# Side-chain replacements in a nanobody directed at a fungal thioredoxin

An exposed tryptophan, just ahead of the Cys-Gly-Pro-Cys motif, was the most distinctive residue of the site addressed on thioredoxin from Conidiobolus coronatus. The binder was a 124-residue nanobody (VHH). None of the designs was made or assayed, so all structures and binding effects are predictions.

Target: MIHEVTSEKEFNQTLQENETVIYDFSAEWCGPCRYIEPVVMELSEAYTDVKVYKLDVDKVSSVAESQRIRAMPTLKLYKNGQPVHEVIGPDQKAIENLFHN

Starting binder: QVQLVESGGGLVQTGDSLRLSCAASGRNLSNYGFGWFRQAPGKERELVAAIYEAYDFTYYADFAKGRFTISRDNAKNMLYLRMSSLKPEDTAVYYCAAIYVNRVSRYSDNFDYWGQGTQVTVSS

This is the structural model for those sequences.
């Protein structure tokens, strides 16, 4: 199960505490976000060195704004707290490739 | 390529209803979600409602919930916005827009095709 981050403080903590993080940015109204959830869950279980979190852009709008999330789903890869790659949209192959980095 | 042409705007009174229409043409229209945006003077365009048929999903902005209804007639390639209980703050240019269905967005810069807009003015 992917942990939902519900505050900016928590968002910052996850990036400080973990070397490799993928964030799944979503919203309740995002149909394609629901479509990719099982794939992201499977990948998170297979790549145990990658910590995966989700964040609702409407619930934590300050983070969505600071991370410049303007379309969903957006998955962003962070290494040592720095954003390094992102995938916009429900492209399963691109999402898989994100976990290989 | 998608072309979008809006119609149905005009001057109405507070409490009135109005239906906006958008004629869509082009290839592979089923690969697009469709939305209505509005822009009041001095403000950014804002999403009013969107319909993503590929995902069986309809979105409404908070100000539109309970008052506006987006719908689509695929046989005629028409998109509609039925607006009821109109208020002066609904005064804006209303735009029909299309977005390729690889993502969803509430931001105008993510929509790929646009109509020319139709003015709605609601008097008090």

Residues were numbered sequentially along each chain, not by an antibody scheme. In the starting model, the binder's CDR2 loop lay against target Trp29 and Pro32. Its CDR3 loop also reached both and ran along the target loop from Arg70 to Met72. Each mutant was built from the best design so far and compared with it.

## 1. Phe57Glu

Binder Phe57, in CDR2, rested against target Trp29. The Phe57Glu mutant showed enhanced predicted binding and became the best design so far. Glu57 still touched Trp29 and added a salt bridge to Arg34 on a target helix, while binder Arg103 lost contact with target Ile88. The glutamate's methylenes probably preserved some packing as its carboxylate paired with a charge that phenylalanine could not use.

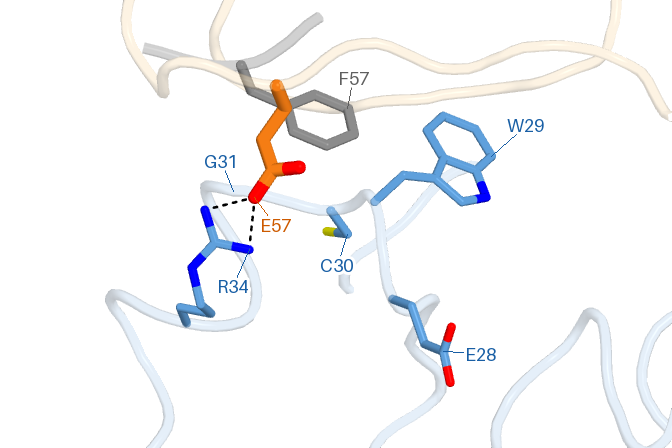
Phe57Glu near target Trp29 and Arg34, with the old side chain in gray, the new one in orange and target residues in blue. Here and below, any dashes link polar atoms that lie close in one sampled model; the text goes by what most predictions agree on, which may be fewer bonds.

## 2. Tyr55Leu/Val104Trp/Ser105Ala

Binder Tyr55, in CDR2, covered target Gly31, Pro32 and Tyr35. In CDR3, Val104 sat among target Trp29, Cys30, Pro32 and Met72, sharing a backbone hydrogen bond with Met72. Ser105 touched target Ala71 and hydrogen-bonded to the Arg70 backbone.

The predicted effect on affinity was severely detrimental, and the mutant was discarded. No reliable binding mode emerged. Tryptophan may have been too large for the valine's recess, although the loss of a ring at 55 or a hydroxyl at 105 could also have contributed.

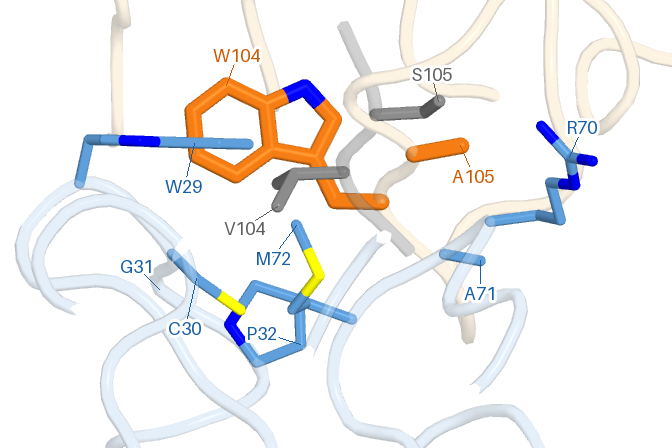
Val104Trp and Ser105Ala beside target Trp29, Pro32, Arg70 and Met72.

## 3. Tyr55Ser/Val104Glu/Ser105Thr

These replacements again involved binder Tyr55 over target Pro32, Val104 in its recess and Ser105 at the target Arg70 backbone. The computed consequence was greatly weakened binding, and none was kept. The binder could not be placed with confidence. Burying a carboxylate among mostly nonpolar groups would be costly, but the role of Glu104 could not be separated from the others.

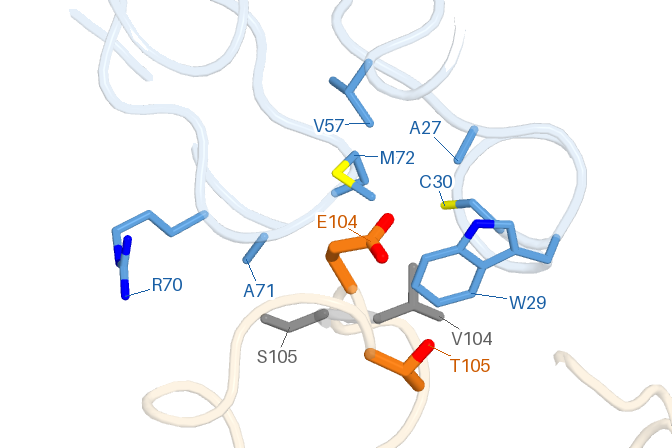
Val104Glu and Ser105Thr, superimposed on the earlier design's pose, near target Trp29, Cys30, Arg70 and Met72.

## 4. Tyr55Trp/Tyr107Phe/Asp109Glu

Binder Tyr55 lay on target Gly31, Pro32 and Tyr35, while in CDR3 Tyr107 leaned on target Arg70 and Asp109 formed a salt bridge with it. When these three replacements entered the binder, predicted affinity rose, and all were carried forward.

Trp55 and Phe107 retained their predecessors' partners, and Glu109 both paired with Arg70 and packed against it. A broader ring over the helix and a longer acidic side chain were plausible sources of the gain, but no replacement could be credited individually.

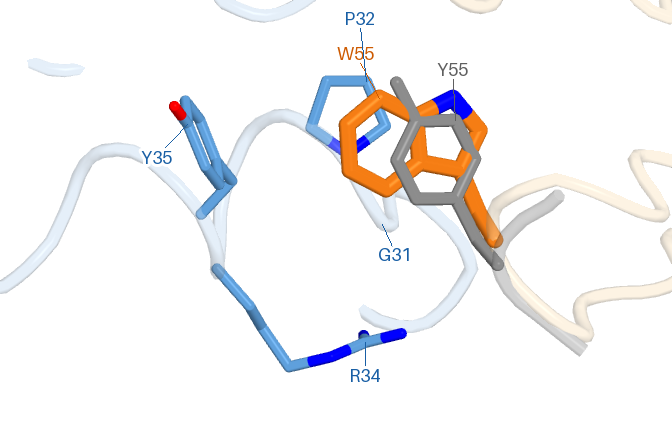
Tyr55Trp beside target Gly31, Pro32, Arg34 and Tyr35.

## 5. Tyr52His/Tyr59Lys/Val104Tyr

Binder Tyr52 and Tyr59, both in CDR2, touched target Trp29, as did Val104 from its recess. The mutant's predicted binding was sharply diminished, and it was set aside. Its pose was uncertain. Two aromatic neighbors of the tryptophan had become more polar and the compact valine had become a ring, any of which might have disturbed the fit.

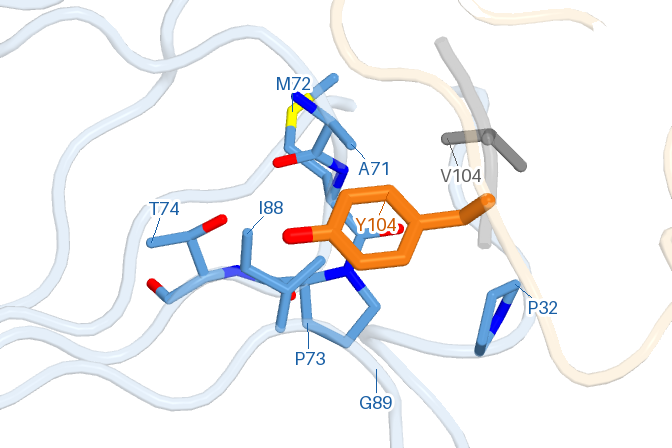
Val104Tyr, overlaid on the earlier design's pose, with target Pro32, Ala71, Met72 and Pro73.

## 6. Tyr52Arg/Ser105Thr/Asn110Ser

Binder Tyr52 contacted target Trp29, and Ser105 and Asn110 of CDR3 each hydrogen-bonded to the target Arg70 backbone. The expected effect on affinity was strongly detrimental, so the best design so far stood. No dependable pose was found. Serine is shorter than asparagine and threonine bulkier than serine, so both bonds may have suffered despite the retained polarity. Arg52 was another possible cause.

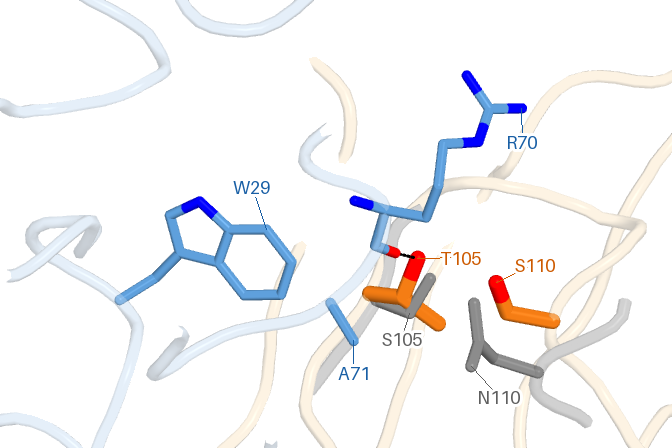
Ser105Thr and Asn110Ser near target Trp29, Arg70 and Ala71.

## 7. Val104Tyr

Binder Val104, enclosed by target Trp29, Cys30, Pro32 and Met72, was here replaced alone. The predicted consequence was much weaker binding, and the replacement was rejected. The model no longer settled on a trustworthy pose. This change was therefore enough to account for the result of mutant 5. The recess probably could not admit a ring without displacing the backbone bond to Met72.

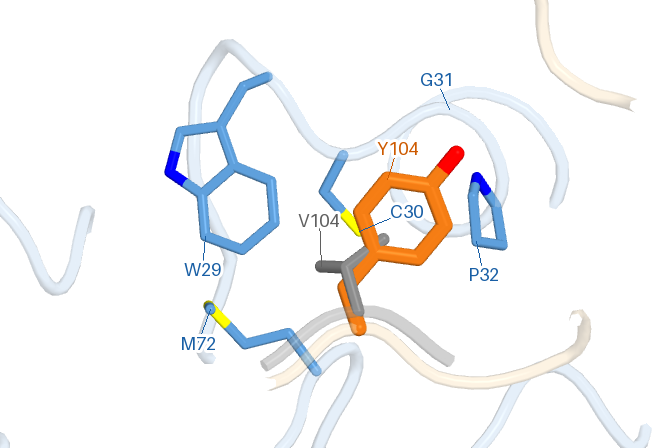
Val104Tyr among target Trp29, Cys30, Pro32 and Met72.

## 8. Phe107Gln

Binder Phe107 lay against target Arg70. With glutamine in its place, computed affinity fell steeply, and phenylalanine was retained. Gln107 still touched Arg70, so contact alone was insufficient. An aromatic face can stack with arginine and attract its positive charge, an interaction that a flexible amide probably reproduced poorly.

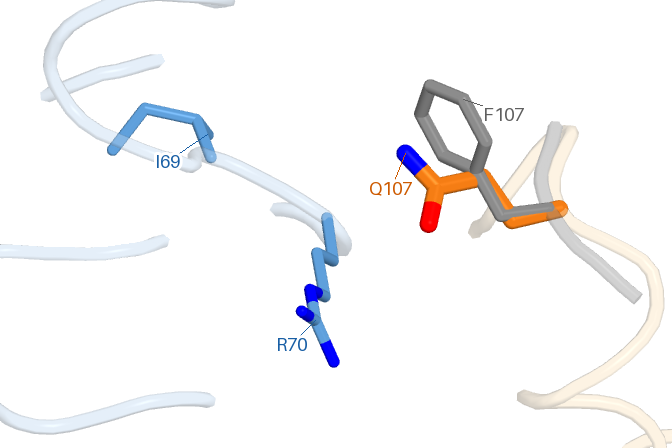
Phe107Gln next to target Ile69 and Arg70.

## 9. Tyr59Trp

Binder Tyr59 was one of the CDR2 rings against target Trp29. The Tyr59Trp mutant essentially preserved predicted binding and did not displace the best design so far. Trp59 touched the same residue and gained no other partner, suggesting that either ring could serve here.

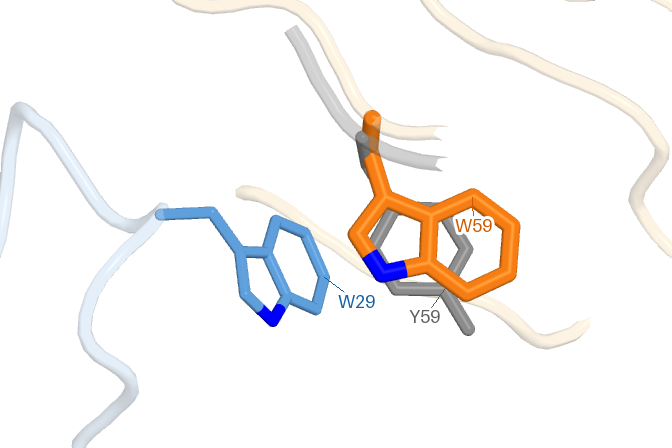
Tyr59Trp beside target Trp29.

## 10. Tyr59Ser/Ser105Ala/Phe107Trp

Binder Tyr59 touched target Trp29, Ser105 bonded to the target Arg70 backbone, and Phe107 packed against Arg70. The modelled effect on affinity was highly detrimental, and the mutant was dropped. Its placement on the target was unreliable. Loss of the ring at 59, loss of the hydroxyl at 105 and added bulk at 107 were all possible explanations.

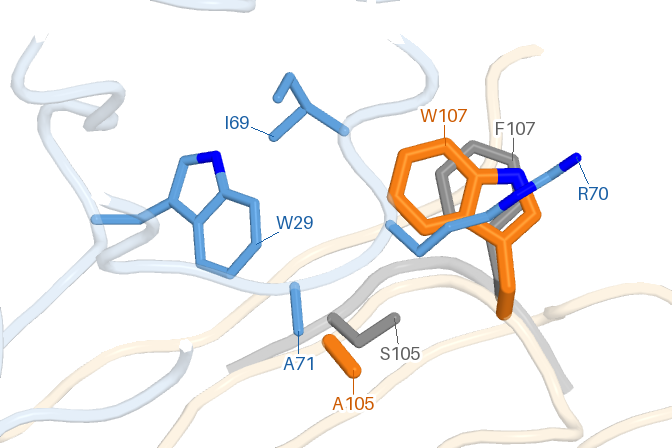
Ser105Ala and Phe107Trp with target Trp29, Ile69, Arg70 and Ala71.

## 11. Ser105Leu

Binder Ser105 sat against target Ala71 and hydrogen-bonded to the Arg70 backbone. The expected consequence of leucine was drastically weakened binding, and serine stayed. No convincing pose remained. Leucine lacks a hydroxyl and needs more room. The position appeared to require a side chain both small and polar, consistent with the alanine and threonine mutants, although those carried other replacements.

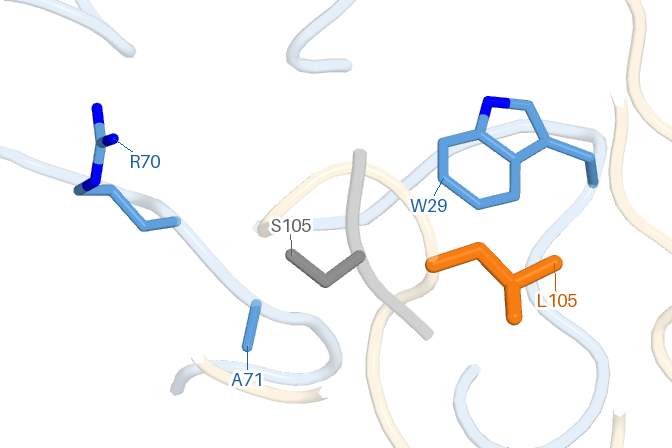
Ser105Leu, placed on the earlier design's pose, near target Trp29, Arg70 and Ala71.

## 12. Arg103Phe

Binder Arg103, in CDR3, only grazed target Pro32, Ala71 and Met72. When phenylalanine was introduced, predicted affinity fell, and the replacement was not adopted. Phe103 reached target Ile88 and Gly89, but binder Val104 lost its contact with target Pro32. The new packing may have pulled the loop away from a more valuable fit.

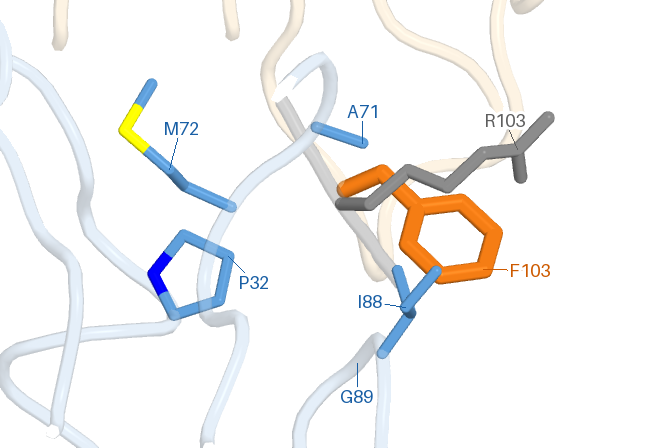
Arg103Phe near target Pro32, Ala71, Met72, Ile88 and Gly89.

## 13. Asn102Ile/Arg103Phe/Val104Met

Along the binder's CDR3, Asn102 touched target Pro90, Arg103 made glancing contacts, and Val104 filled the recess beside target Met72. Predicted binding of this mutant was greatly diminished, and it was abandoned. No well-defined complex was obtained. Phe103 alone had cost less, which implicated Ile102, Met104 or the combination. Methionine, though nonpolar, may have been too long for the recess.

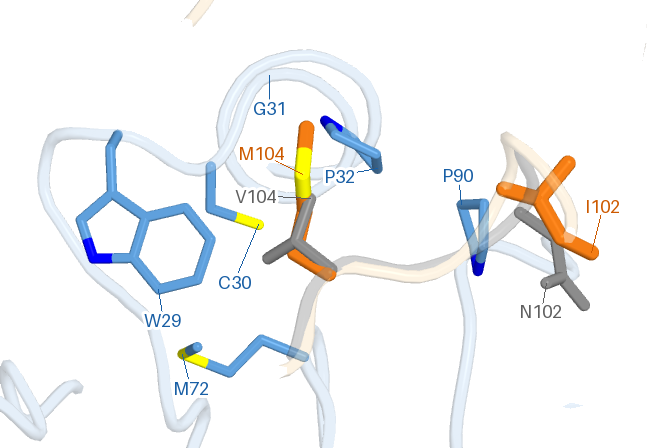
Val104Met and Asn102Ile with target Trp29, Pro32, Met72 and Pro90.

## 14. Glu57Tyr/Asn102Gly/Arg103Tyr

Binder Glu57 touched target Trp29 and paired with Arg34, Asn102 rested on target Pro90, and Arg103 brushed the surface nearby. The computed effect on affinity was severely detrimental, and no replacement was retained.

Tyr57 kept the Trp29 contact without the salt bridge, Gly102 only skimmed Pro90 and its neighbors, and Tyr103 reached target Ile88 and Gly89. As with Phe103, that added contact came with no overall gain, though the individual contributions were unresolved.

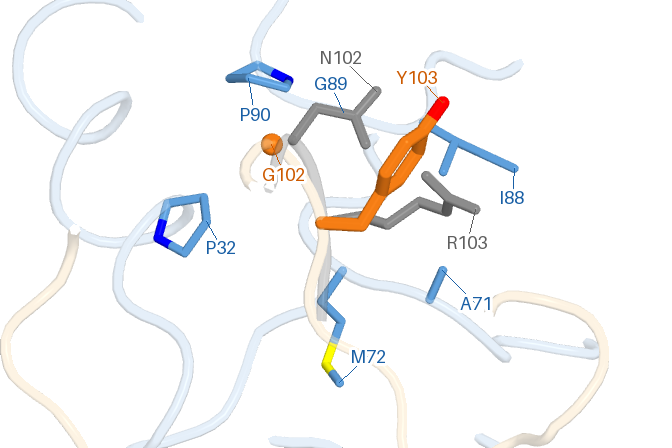
Asn102Gly and Arg103Tyr near target Pro32, Ile88, Gly89 and Pro90.

## 15. Glu57Leu

Binder Glu57 combined packing against target Trp29 with a salt bridge to Arg34. The predicted consequence of leucine was far weaker binding, so glutamate remained. Leu57 touched both target residues but could not form an ion pair. Together with the phenylalanine and tyrosine results, this pointed to negative charge as the useful property.

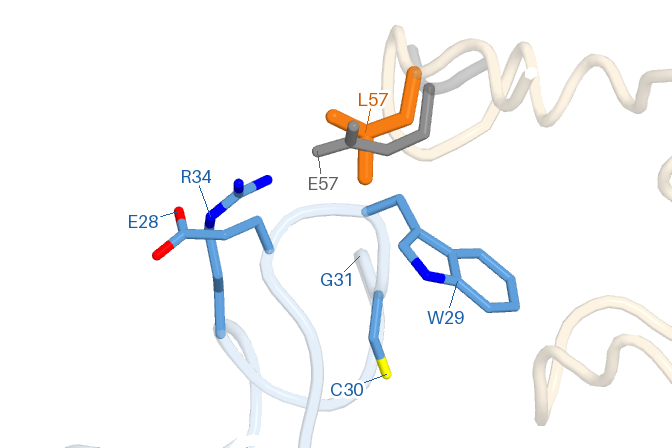
Glu57Leu beside target Trp29 and Arg34.

## 16. Trp55Asp

Binder Trp55 spanned target Gly31, Pro32 and Tyr35. With aspartate there, expected affinity fell, and tryptophan was kept. Asp55 made no persistent target contact, and binder Glu57 lost its packing against target Trp29. A short, charged side chain probably could not cover this largely nonpolar patch as tyrosine and tryptophan had.

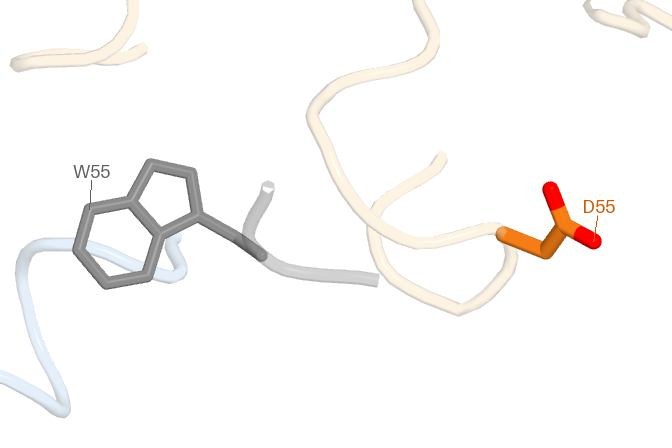
Trp55Asp, with the previous binder superimposed on the new pose and no target residue in view.

## 17. Phe107Gly

Binder Phe107 presented its ring to target Arg70. The glycine mutant showed heavily diminished predicted binding and was discarded. Its binding mode could not be established. As with glutamine, losing the ring against Arg70 was the likely cause, perhaps compounded by greater loop flexibility.

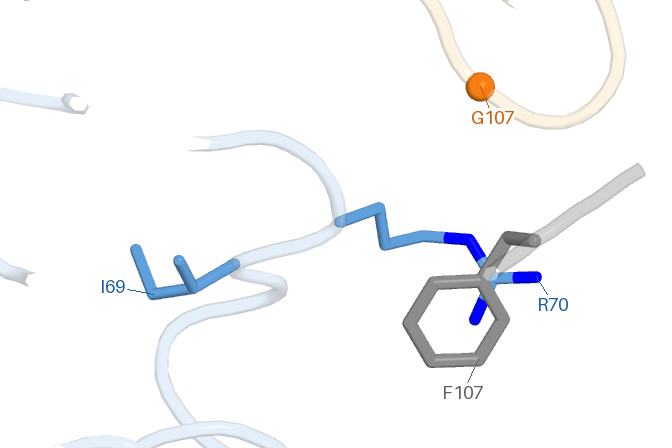
Phe107Gly, laid over the earlier design's pose, near target Ile69 and Arg70.

## 18. Tyr59Trp/Tyr100Asp

Binder Tyr59 touched target Trp29, whereas Tyr100, in CDR3, had no stable contact with the target. The predicted effect on affinity was beneficial, and both replacements were kept. Trp59 packed against Trp29, and Asp100 also lacked a steady partner. Since Tyr59Trp alone had been neutral, the gain probably depended on Asp100, by itself or together with Trp59. The contacts did not explain it.

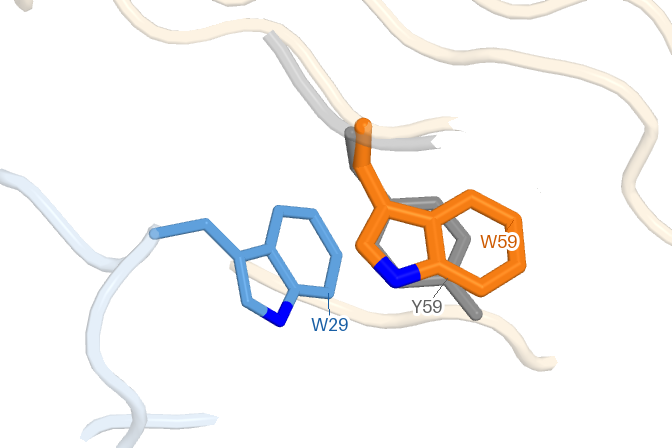
Tyr59Trp against target Trp29.

## The final design and the target's preferences

Mutant 18 was the best design overall, carrying Tyr55Trp/Phe57Glu/Tyr59Trp/Tyr100Asp/Tyr107Phe/Asp109Glu relative to the start. Its interface was modelled with confidence, and its predicted binding was far better than that of the starting binder.

Final binder: QVQLVESGGGLVQTGDSLRLSCAASGRNLSNYGFGWFRQAPGKERELVAAIYEAWDETWYADFAKGRFTISRDNAKNMLYLRMSSLKPEDTAVYYCAAIDVNRVSRFSENFDYWGQGTQVTVSS

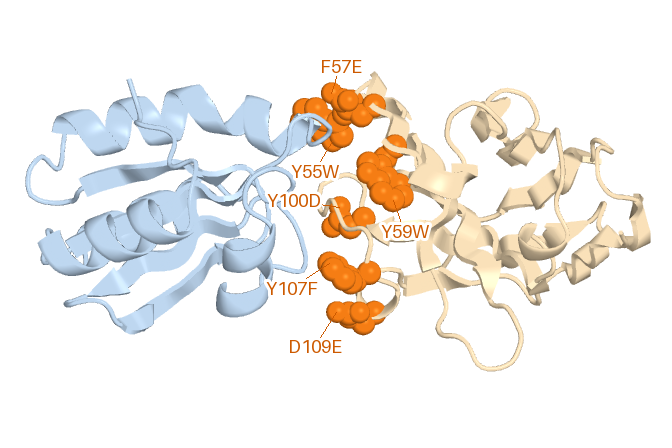
The final complex, with the target in pale blue, the binder in pale orange and side chains that differ from the start as orange spheres.

The predictions favored a compact CDR3 anchor: valine at binder position 104, among target Trp29, Cys30, Pro32 and Met72, and serine at 105, bonded to the target Arg70 backbone. Around Arg70 they also favored an aromatic ring at 107, with Glu109 supplying a salt bridge and Asn110 a backbone hydrogen bond. The latter two were varied only in combinations.

In CDR2, the models preferred a broad ring at 55 over target Gly31, Pro32 and Tyr35, and glutamate at 57 to pair with target Arg34. Binder Tyr52, Arg106 and either tyrosine or tryptophan at 59 completed the packing around target Trp29. Asp100 accompanied a predicted gain without any steady contact.

The predictions argued against larger side chains at 104 or 105, an uncharged residue at 57, removal of the ring at 55 or 107, and an aromatic residue at 103 reaching toward target Ile88 and Gly89.